Editing an antibody Fv against a Rhodococcus ANTAR domain-containing protein

The target, an ANTAR domain-containing protein from Rhodococcus, has this sequence: MTIEAHRDTRATRHLSALDAAIQILITARGSSYSADQAFDELLDSSMRHQVDVGDLAEALADLADGMHPDADDHRRARDVATREWGALLPGDTG

The starting binder is an antibody Fv with these heavy-chain and light-chain variable domains: VH: QVQLQQSGPELVRPGVSVKISCKGSGYTFTNSHTHWVKQSHAESLEWIGVINPKTGTTNYNQKFKDKATMTVDISSSTAYLELARLTSEDSAIYYCARFEFGKGFGDYWGQGTLVTVSS VL: DIVMTQTPKFLLVSAGDKVTITCKASQSIEFVLTWYQQKPGQSPKLLIYYASRRYTGVPDRFTGSGYGTDFTFTISTVQAEDLAVYFCQQMYKVHYTFGGGTKVEIK

Structure prediction before any mutation:
Amino acid sequence: MTIEAHRDTRATRHLSALDAAIQILITARGSSYSADQAFDELLDSSMRHQVDVGDLAEALADLADGMHPDADDHRRARDVATREWGALLPGDTG
Amino acid sequence: QVQLQQSGPELVRPGVSVKISCKGSGYTFTNSHTHWVKQSHAESLEWIGVINPKTGTTNYNQKFKDKATMTVDISSSTAYLELARLTSEDSAIYYCARFEFGKGFGDYWGQGTLVTVSS
Amino acid sequence: DIVMTQTPKFLLVSAGDKVTITCKASQSIEFVLTWYQQKPGQSPKLLIYYASRRYTGVPDRFTGSGYGTDFTFTISTVQAEDLAVYFCQQMYKVHYTFGGGTKVEIK
């Protein structure tokens, strides 16, 4: 047994932006939505809006956490994520 | 059956422009991106760009921005690559590839169009 | 641009040998990497997408692995028909760059 392989360090730390975004879409879209479908959705949005899929994934993760970063270095990605997924995510329903 | 049929080989002199066609069949043309790829040698593939035929939106590799122009004709399900002011460095095989929307891979490729620029 | 460094450039092997090809990305592309095969005189053909996913109809002897910057493509038991140039391509960041290719020849 390889102890490091059985304790995935990504699982004990926060997920990569892409992994997190995939999980958010799976959660929001329901039990029949696969990780492959979630990634396909991210990549399709990335290509349609000419935004790198990694930046878009970060923006979606921030949107889902309710985080609003001050920096403008990924403003296009944030605008795209809001347009594509703003209505999908549970908002400030508290 | 998905097919991409490209126009035939071109033998041209330097300074001339050429326009390569890529006719898609067996899929809904407007539901896939079309990518263009240059192969100068057996070990050299370069991404030229992508066009969304539904919107006409393009994204070019900066290296090819002043060389290549991508267009589509939706009514004929045909994508085009125009190469301007050809030099010997433009001699290559040019491929079109179908990337289904949401897919990060080209699952169907045209047969390639050989462009030879000679004096 | 993300530079994709592919090694080795050339392999001469016997049928039945294991072939290992690597691609290193100049920055993380997470898992967004594709492997293509190009046989002589043919168009590129998709084998592996998203680092490790085998495309429909691709034989089990072709596998891919990796995450981040270091990726490996393996042919477990190479066959004569596997004579080809193999390319990786990243689709994480525009411009979607290819590796420099690996020519595999069979003795």

The site is largely helical. It offers the hydrophobic side chains of Leu18, Ile22, Phe39, Leu43, Met47 and Val53, alongside the acidic Asp19, Asp36, Asp40 and Asp44 and the basic Arg48. Loops contribute Ser16 and the stretch from Gln50 to Asp52. Residues are numbered sequentially along each chain, not by an antibody convention.

However plausible they seem, all the structures and binding effects here are computed, not measured. Each variant is built on the best design so far, called the template, and compared with it.

The first variant changes heavy-chain Gly102 to Phe and light-chain Tyr92 to Gln. Gly102, in CDR-H3, hydrogen-bonds through its backbone to the target's Asp44, while Tyr92, in CDR-L3, rests against the target's Val53 and Gly54. Set against the template, the variant is far inferior in predicted binding. It has no reliable pose from which to read new contacts. A bulky ring may crowd the backbone bond, and Gln lacks the flat face of Tyr, but the two effects cannot be separated.

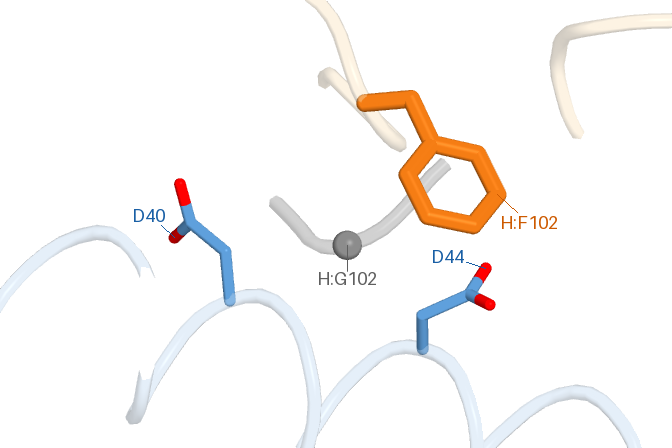
Heavy-chain Gly102 to Phe is laid onto the template's pose near target Asp40 and Asp44, with the old residue gray, the new one orange and the target's residues blue. Dashes in these pictures mark polar contacts in a single prediction; the description keeps to bonds found in a majority of the models.

The next variant pairs light-chain Glu30 to Leu with the same Tyr92 to Gln. Glu30, in CDR-L1, hydrogen-bonds to the target's Ser16 and touches Leu18. If we introduce both edits, we see much looser predicted binding. The placement is again uncertain. Leu cannot supply a side-chain hydrogen bond, although the Tyr92 edit shared with the previous variant could equally be responsible.

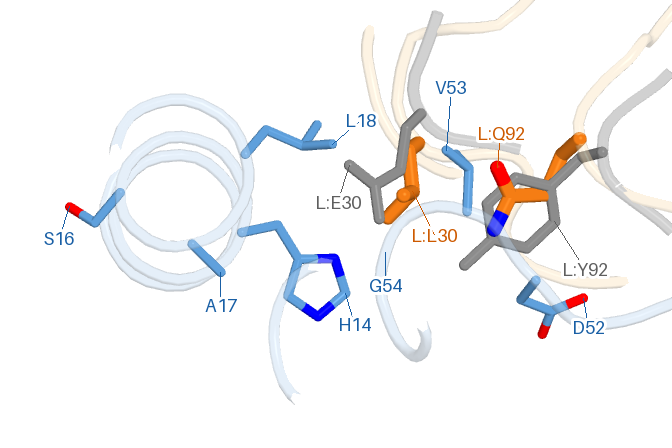
Light-chain Glu30 to Leu and Tyr92 to Gln are shown with target His14 to Leu18 in part and Asp52 to Gly54.

Heavy-chain Asn59, in CDR-H2, lies against the target's Gln50. Here it becomes Ala, while heavy-chain Gly102, the backbone partner of Asp44, becomes Asp. With this pair, the binder is expected to end up binding far worse. No dependable pose emerges. Ala offers Gln50 less surface, and the new Asp would bring negative charge near the target's Asp40 and Asp44; either may contribute.

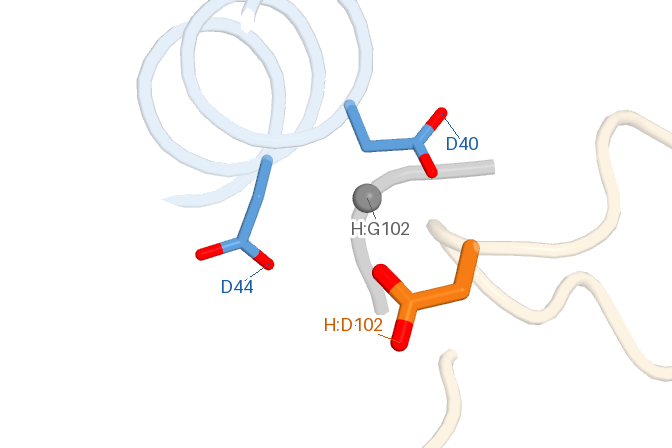
Heavy-chain Gly102 to Asp is laid onto the template's pose beside target Asp40 and Asp44.

Light-chain Val32, in CDR-L1, touches the ring of the target's Phe39. The binder with Val32 to Pro is a weaker predicted hit than the template. Its contacts are unresolved. Pro is nonpolar too, but it restricts the backbone and has no amide hydrogen, so it may distort the loop that also holds Phe31 against the target.

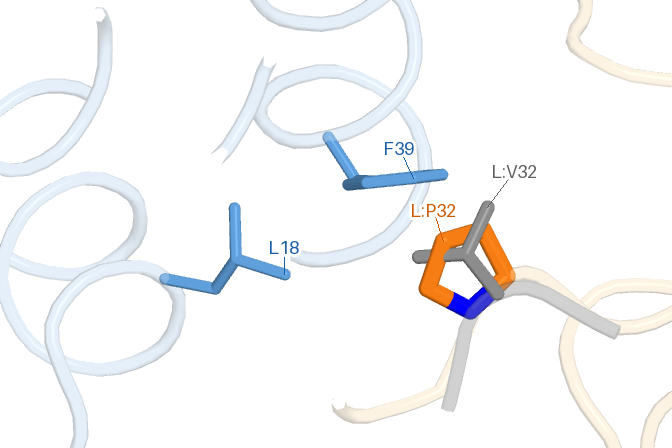
Light-chain Val32 to Pro is shown with target Leu18 and Phe39.

Two edits in CDR-L3 follow, light-chain Met91 to Ser and Lys93 to Asn. Met91 only grazes the target's Leu43, Met47 and Val53, whereas Lys93 forms a salt bridge with Asp52. Their predicted effect on target engagement is a large reduction. The complex cannot be modelled with assurance. The pair removes both a hydrophobic side chain and a positive charge, and this variant cannot tell us which matters more.

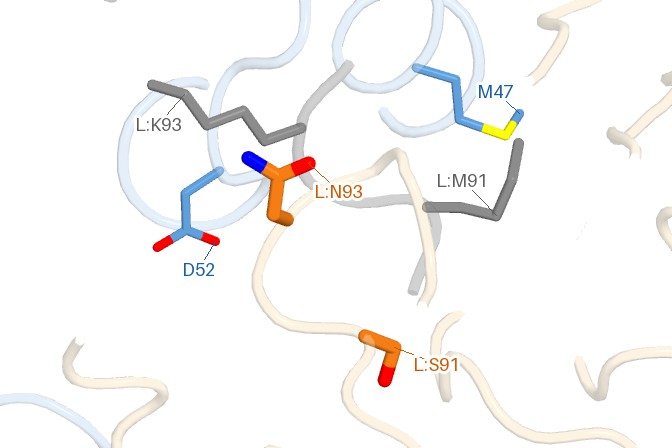
Light-chain Met91 to Ser and Lys93 to Asn are shown with target Met47 and Asp52.

Heavy-chain Gly102 to Thr, made alone, again alters the residue whose backbone bonds to the target's Asp44. Compared with the template, the variant shows inferior predicted binding. Its pose is uncertain, but this time the loss belongs to one position. Since Phe, Asp and Thr all appear in poorer variants, the loop probably needs the small size or backbone freedom of Gly.

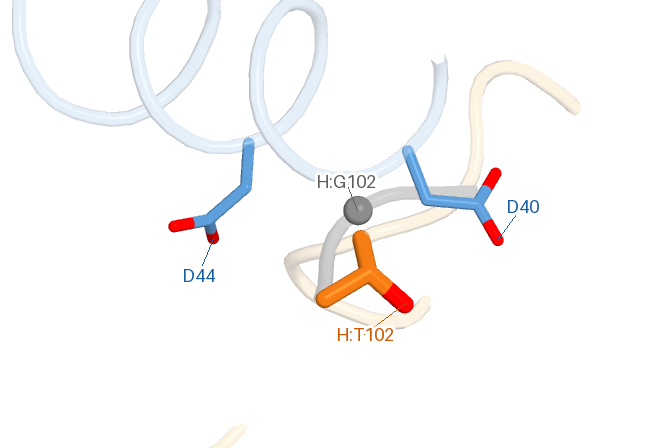
Heavy-chain Gly102 to Thr is shown with target Asp40 and Asp44.

Another variant changes heavy-chain His33 to Met and Pro53 to Ala. His33, in CDR-H1, touches the target's Met47; Pro53, in CDR-H2, makes no lasting contact with the target. When we introduce these edits, we see much tighter predicted binding, and the variant becomes the template. Met33 reaches both Met47 and Arg48, while Ala53 stays clear of the target. Elsewhere in the heavy chain, Val50 now meets the target's Gln50, Phe99 meets Met47 and Phe101 meets Arg48, though Lys103 no longer lies against Asp40. A flexible nonpolar side chain or a less constrained CDR-H2 may let the heavy chain settle more closely. Neither edit can be credited alone.

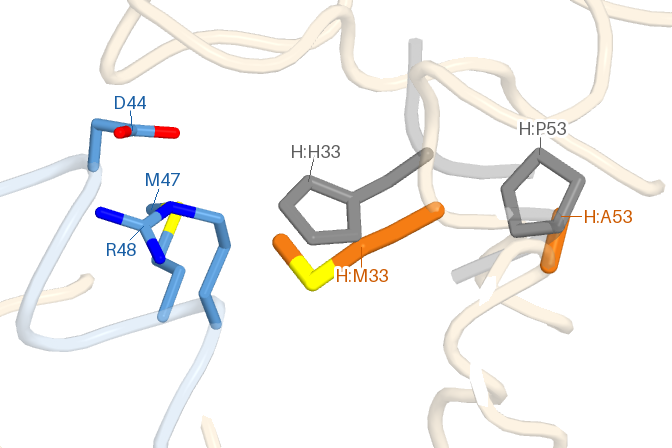
Heavy-chain His33 to Met and Pro53 to Ala are shown with target Asp44, Met47 and Arg48.

Heavy-chain Gly104, in CDR-H3, makes only slight contact with the target's Asp40, Leu43 and Met47. As for Gly104 to Arg, the binder is expected to bind far worse. No trustworthy pose is found. A positive charge might seem suited to this acidic helix, but there is probably too little room for a side chain, or the loop depends on a Gly conformation.

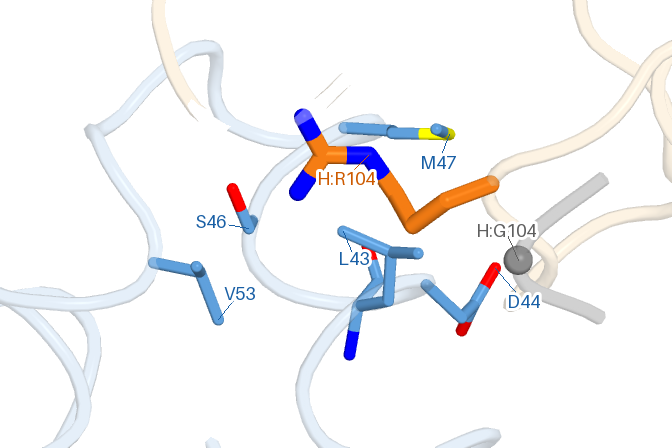
Heavy-chain Gly104 to Arg is laid onto the template's pose among target Leu43, Asp44, Ser46, Met47 and Val53.

Light-chain Val94 touches the target's Gln50 and bonds through its backbone to Asp52. The binder with Val94 to Tyr is a weaker hit than the template in prediction. Tyr keeps those interactions and adds contact with Val51, but its neighbors pay for it. Heavy-chain Val50 and light-chain Tyr96 lose their hold on the target's Gln50, and light-chain Tyr92 loses a backbone hydrogen bond to Val53. The larger ring seems to disturb the fit around this target loop.

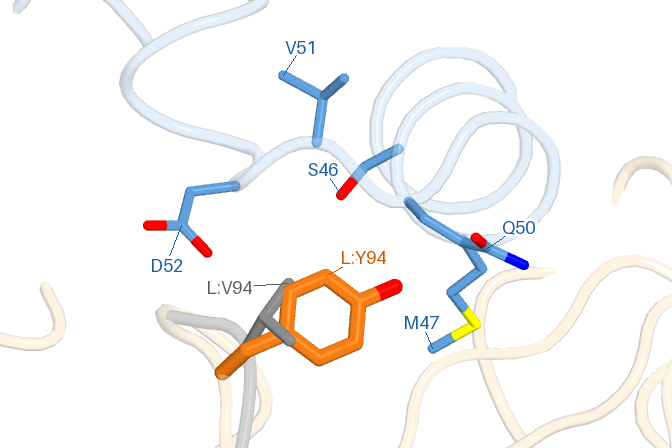
Light-chain Val94 to Tyr is shown with target Ser46, Met47, Gln50, Val51 and Asp52.

The next edits are heavy-chain Met33 to Phe, at the contact with the target's Met47 and Arg48, and light-chain Lys93 to Ser, at the salt bridge with Asp52. Predicted target engagement is comparable to that of the template, which is retained. Phe33 touches the same residues as Met, and Ser93 hydrogen-bonds to Asp52. Heavy-chain Val50 loses contact with Gln50, and light-chain Met91 with Met47. Each replacement appears to do much of the old job, although a gain from one could mask a loss from the other.

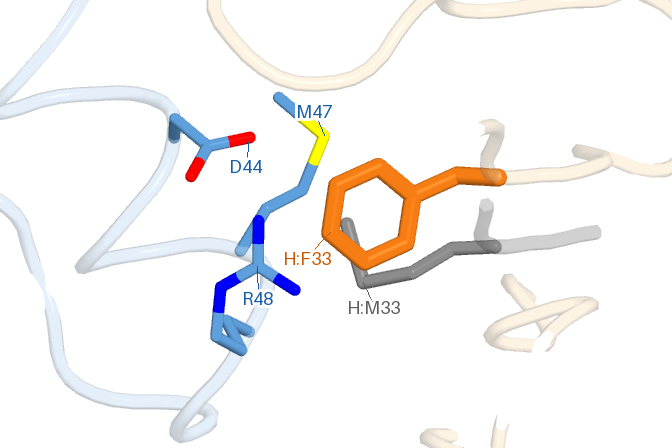
Heavy-chain Met33 to Phe is shown with target Asp44, Met47 and Arg48.

In the template, light-chain Met91 lies against the target's Met47. The Met91 to Asn variant is set against it, and its predicted binding is far inferior. The pose is unresolved. A short polar side chain probably fills this hydrophobic spot poorly, which would also fit the earlier variant carrying Ser here.

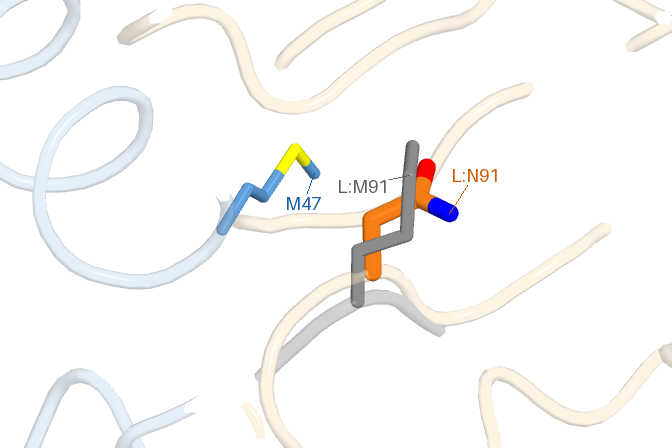
Light-chain Met91 to Asn is laid onto the template's pose next to target Met47.

Heavy-chain Gly104 to Ser is next combined with light-chain Tyr92 to Glu. Gly104 skims the target's Asp40, Leu43 and Met47, while Tyr92 covers Val53 and Gly54 and shares a backbone hydrogen bond with Val53. If we make both edits, we see much looser computed binding. There is no reliable placement. Even Ser may be too much at position 104, and Glu trades an aromatic face for a negative charge near the target's Asp52, but their shares are unknown.

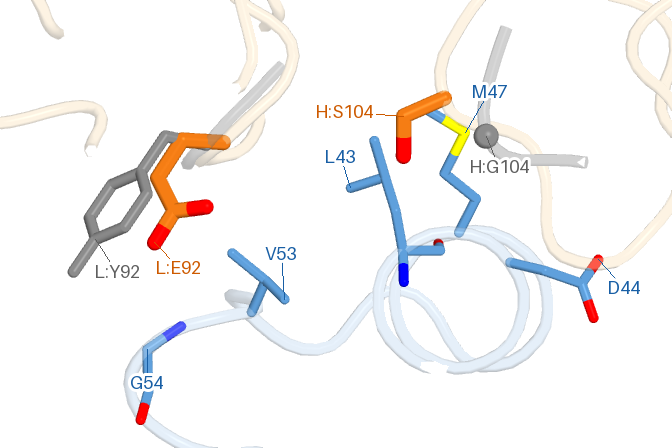
Heavy-chain Gly104 to Ser and light-chain Tyr92 to Glu are laid onto the template's pose with target Leu43, Asp44, Met47, Val53 and Gly54.

Light-chain Arg53, in CDR-L2, leans against the target's Asp36 and forms a salt bridge with it. With Arg53 to Gly, the binder is expected to end up binding far worse. Its position on the target becomes uncertain. The likely cost is the loss of the charge pair and its accompanying contact, though Gly may also loosen the loop.

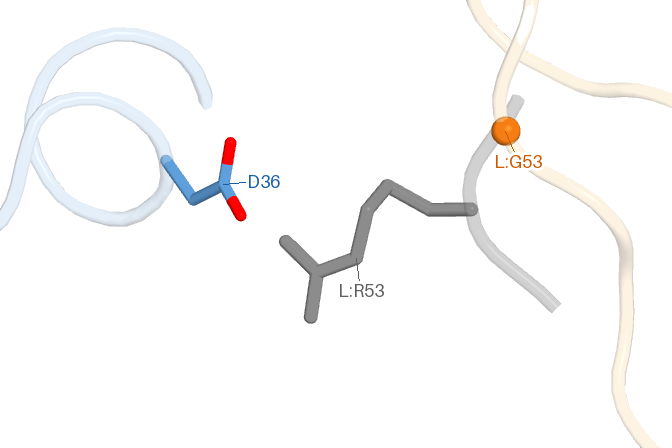
Light-chain Arg53 to Gly is shown with target Asp36.

Light-chain Tyr96, in CDR-L3, hydrogen-bonds to the target's Gln50. The binder with Tyr96 to Leu is a stronger predicted hit, and it becomes the template. Leu makes no persistent contact with the target, and the light chain also loses the Met91 contact with Met47 and the Tyr92 backbone bond to Val53. The contacts therefore do not explain the gain.

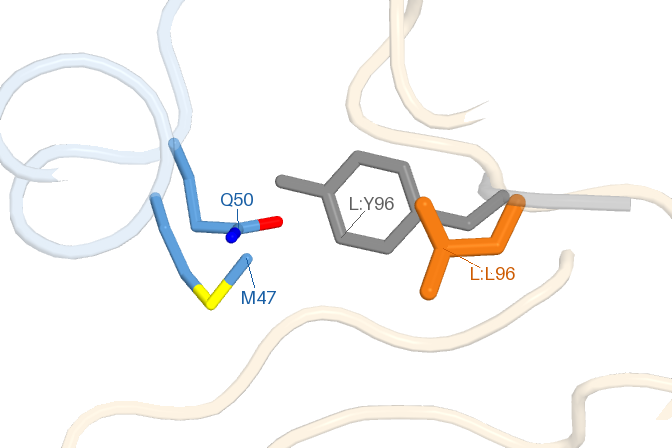
Light-chain Tyr96 to Leu is shown with target Met47 and Gln50.

Heavy-chain Phe99, in CDR-H3, touches the target's Met47. The predicted effect of Phe99 to Tyr on target engagement is an improvement, and this edit is carried forward. Tyr lies against Leu43, Asp44 and Met47 and hydrogen-bonds to Asp44. Heavy-chain Phe101 gains contact with Asp44 and Met47, and Phe105 with Leu43. In exchange, heavy-chain Met33 leaves Arg48, while light-chain Val32 leaves Leu43 and Tyr50 no longer rests on Asp40. The added hydroxyl probably satisfies the acid while the ring preserves the hydrophobic contact, drawing CDR-H3 against the helix.

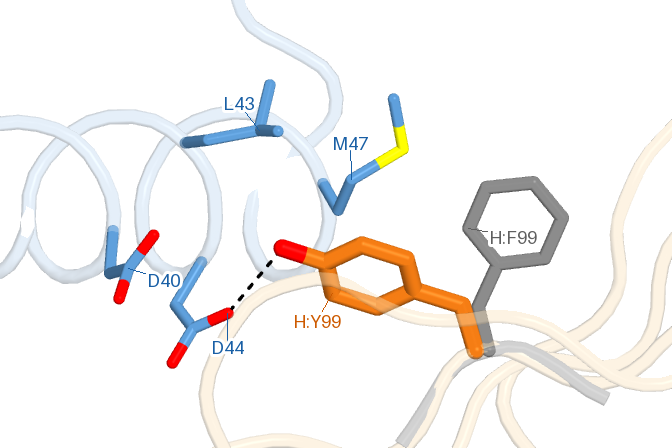
Heavy-chain Phe99 to Tyr is shown with target Asp40, Leu43, Asp44 and Met47.

This last variant is the best overall, with far better predicted binding than the start and a confidently modelled interface. It carries heavy-chain His33 to Met, Pro53 to Ala and Phe99 to Tyr, together with light-chain Tyr96 to Leu. Its sequence is: VH: QVQLQQSGPELVRPGVSVKISCKGSGYTFTNSMTHWVKQSHAESLEWIGVINAKTGTTNYNQKFKDKATMTVDISSSTAYLELARLTSEDSAIYYCARYEFGKGFGDYWGQGTLVTVSS VL: DIVMTQTPKFLLVSAGDKVTITCKASQSIEFVLTWYQQKPGQSPKLLIYYASRRYTGVPDRFTGSGYGTDFTFTISTVQAEDLAVYFCQQMYKVHLTFGGGTKVEIK

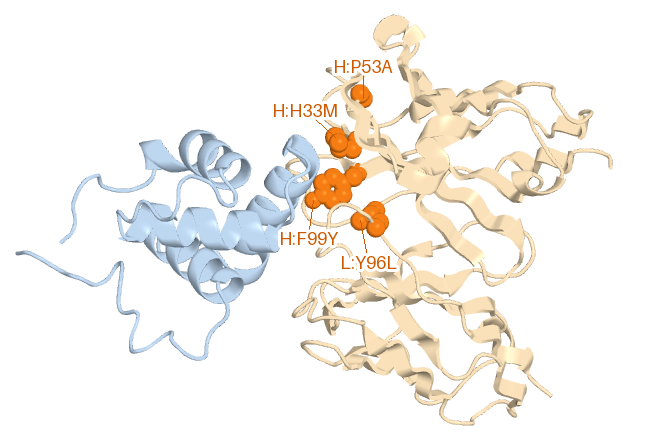
The whole final complex is shown with the target pale blue, the binder pale orange and the side chains that differ from the start as orange spheres.

For this target, the predictions favor hydrophobic cover of the helices, with polar partners for the nearby acids. Light-chain Phe31, Val32 and Tyr50 gather around the target's Phe39. Heavy-chain Tyr99, Phe101 and Phe105 and light-chain Met91 cover Leu43 and Met47, and light-chain Tyr92 covers Val53 and Gly54. The target's Asp36 is best served by light-chain Arg53, and Asp44 by heavy-chain Tyr99 and the Gly102 backbone. Asp52 pairs with light-chain Lys93, though a hydrogen-bonding Ser may suffice. Heavy-chain position 33 appears to accept Met or Phe, and Leu is preferred to Tyr at light-chain position 96.

The predictions disfavor replacing heavy-chain Gly102 or Gly104, placing Pro at light-chain position 32, making light-chain Met91 short and polar, enlarging Val94 to Tyr, or stripping the side chain from Arg53. Light-chain Tyr92 is also best kept, although it is only ever replaced alongside another edit.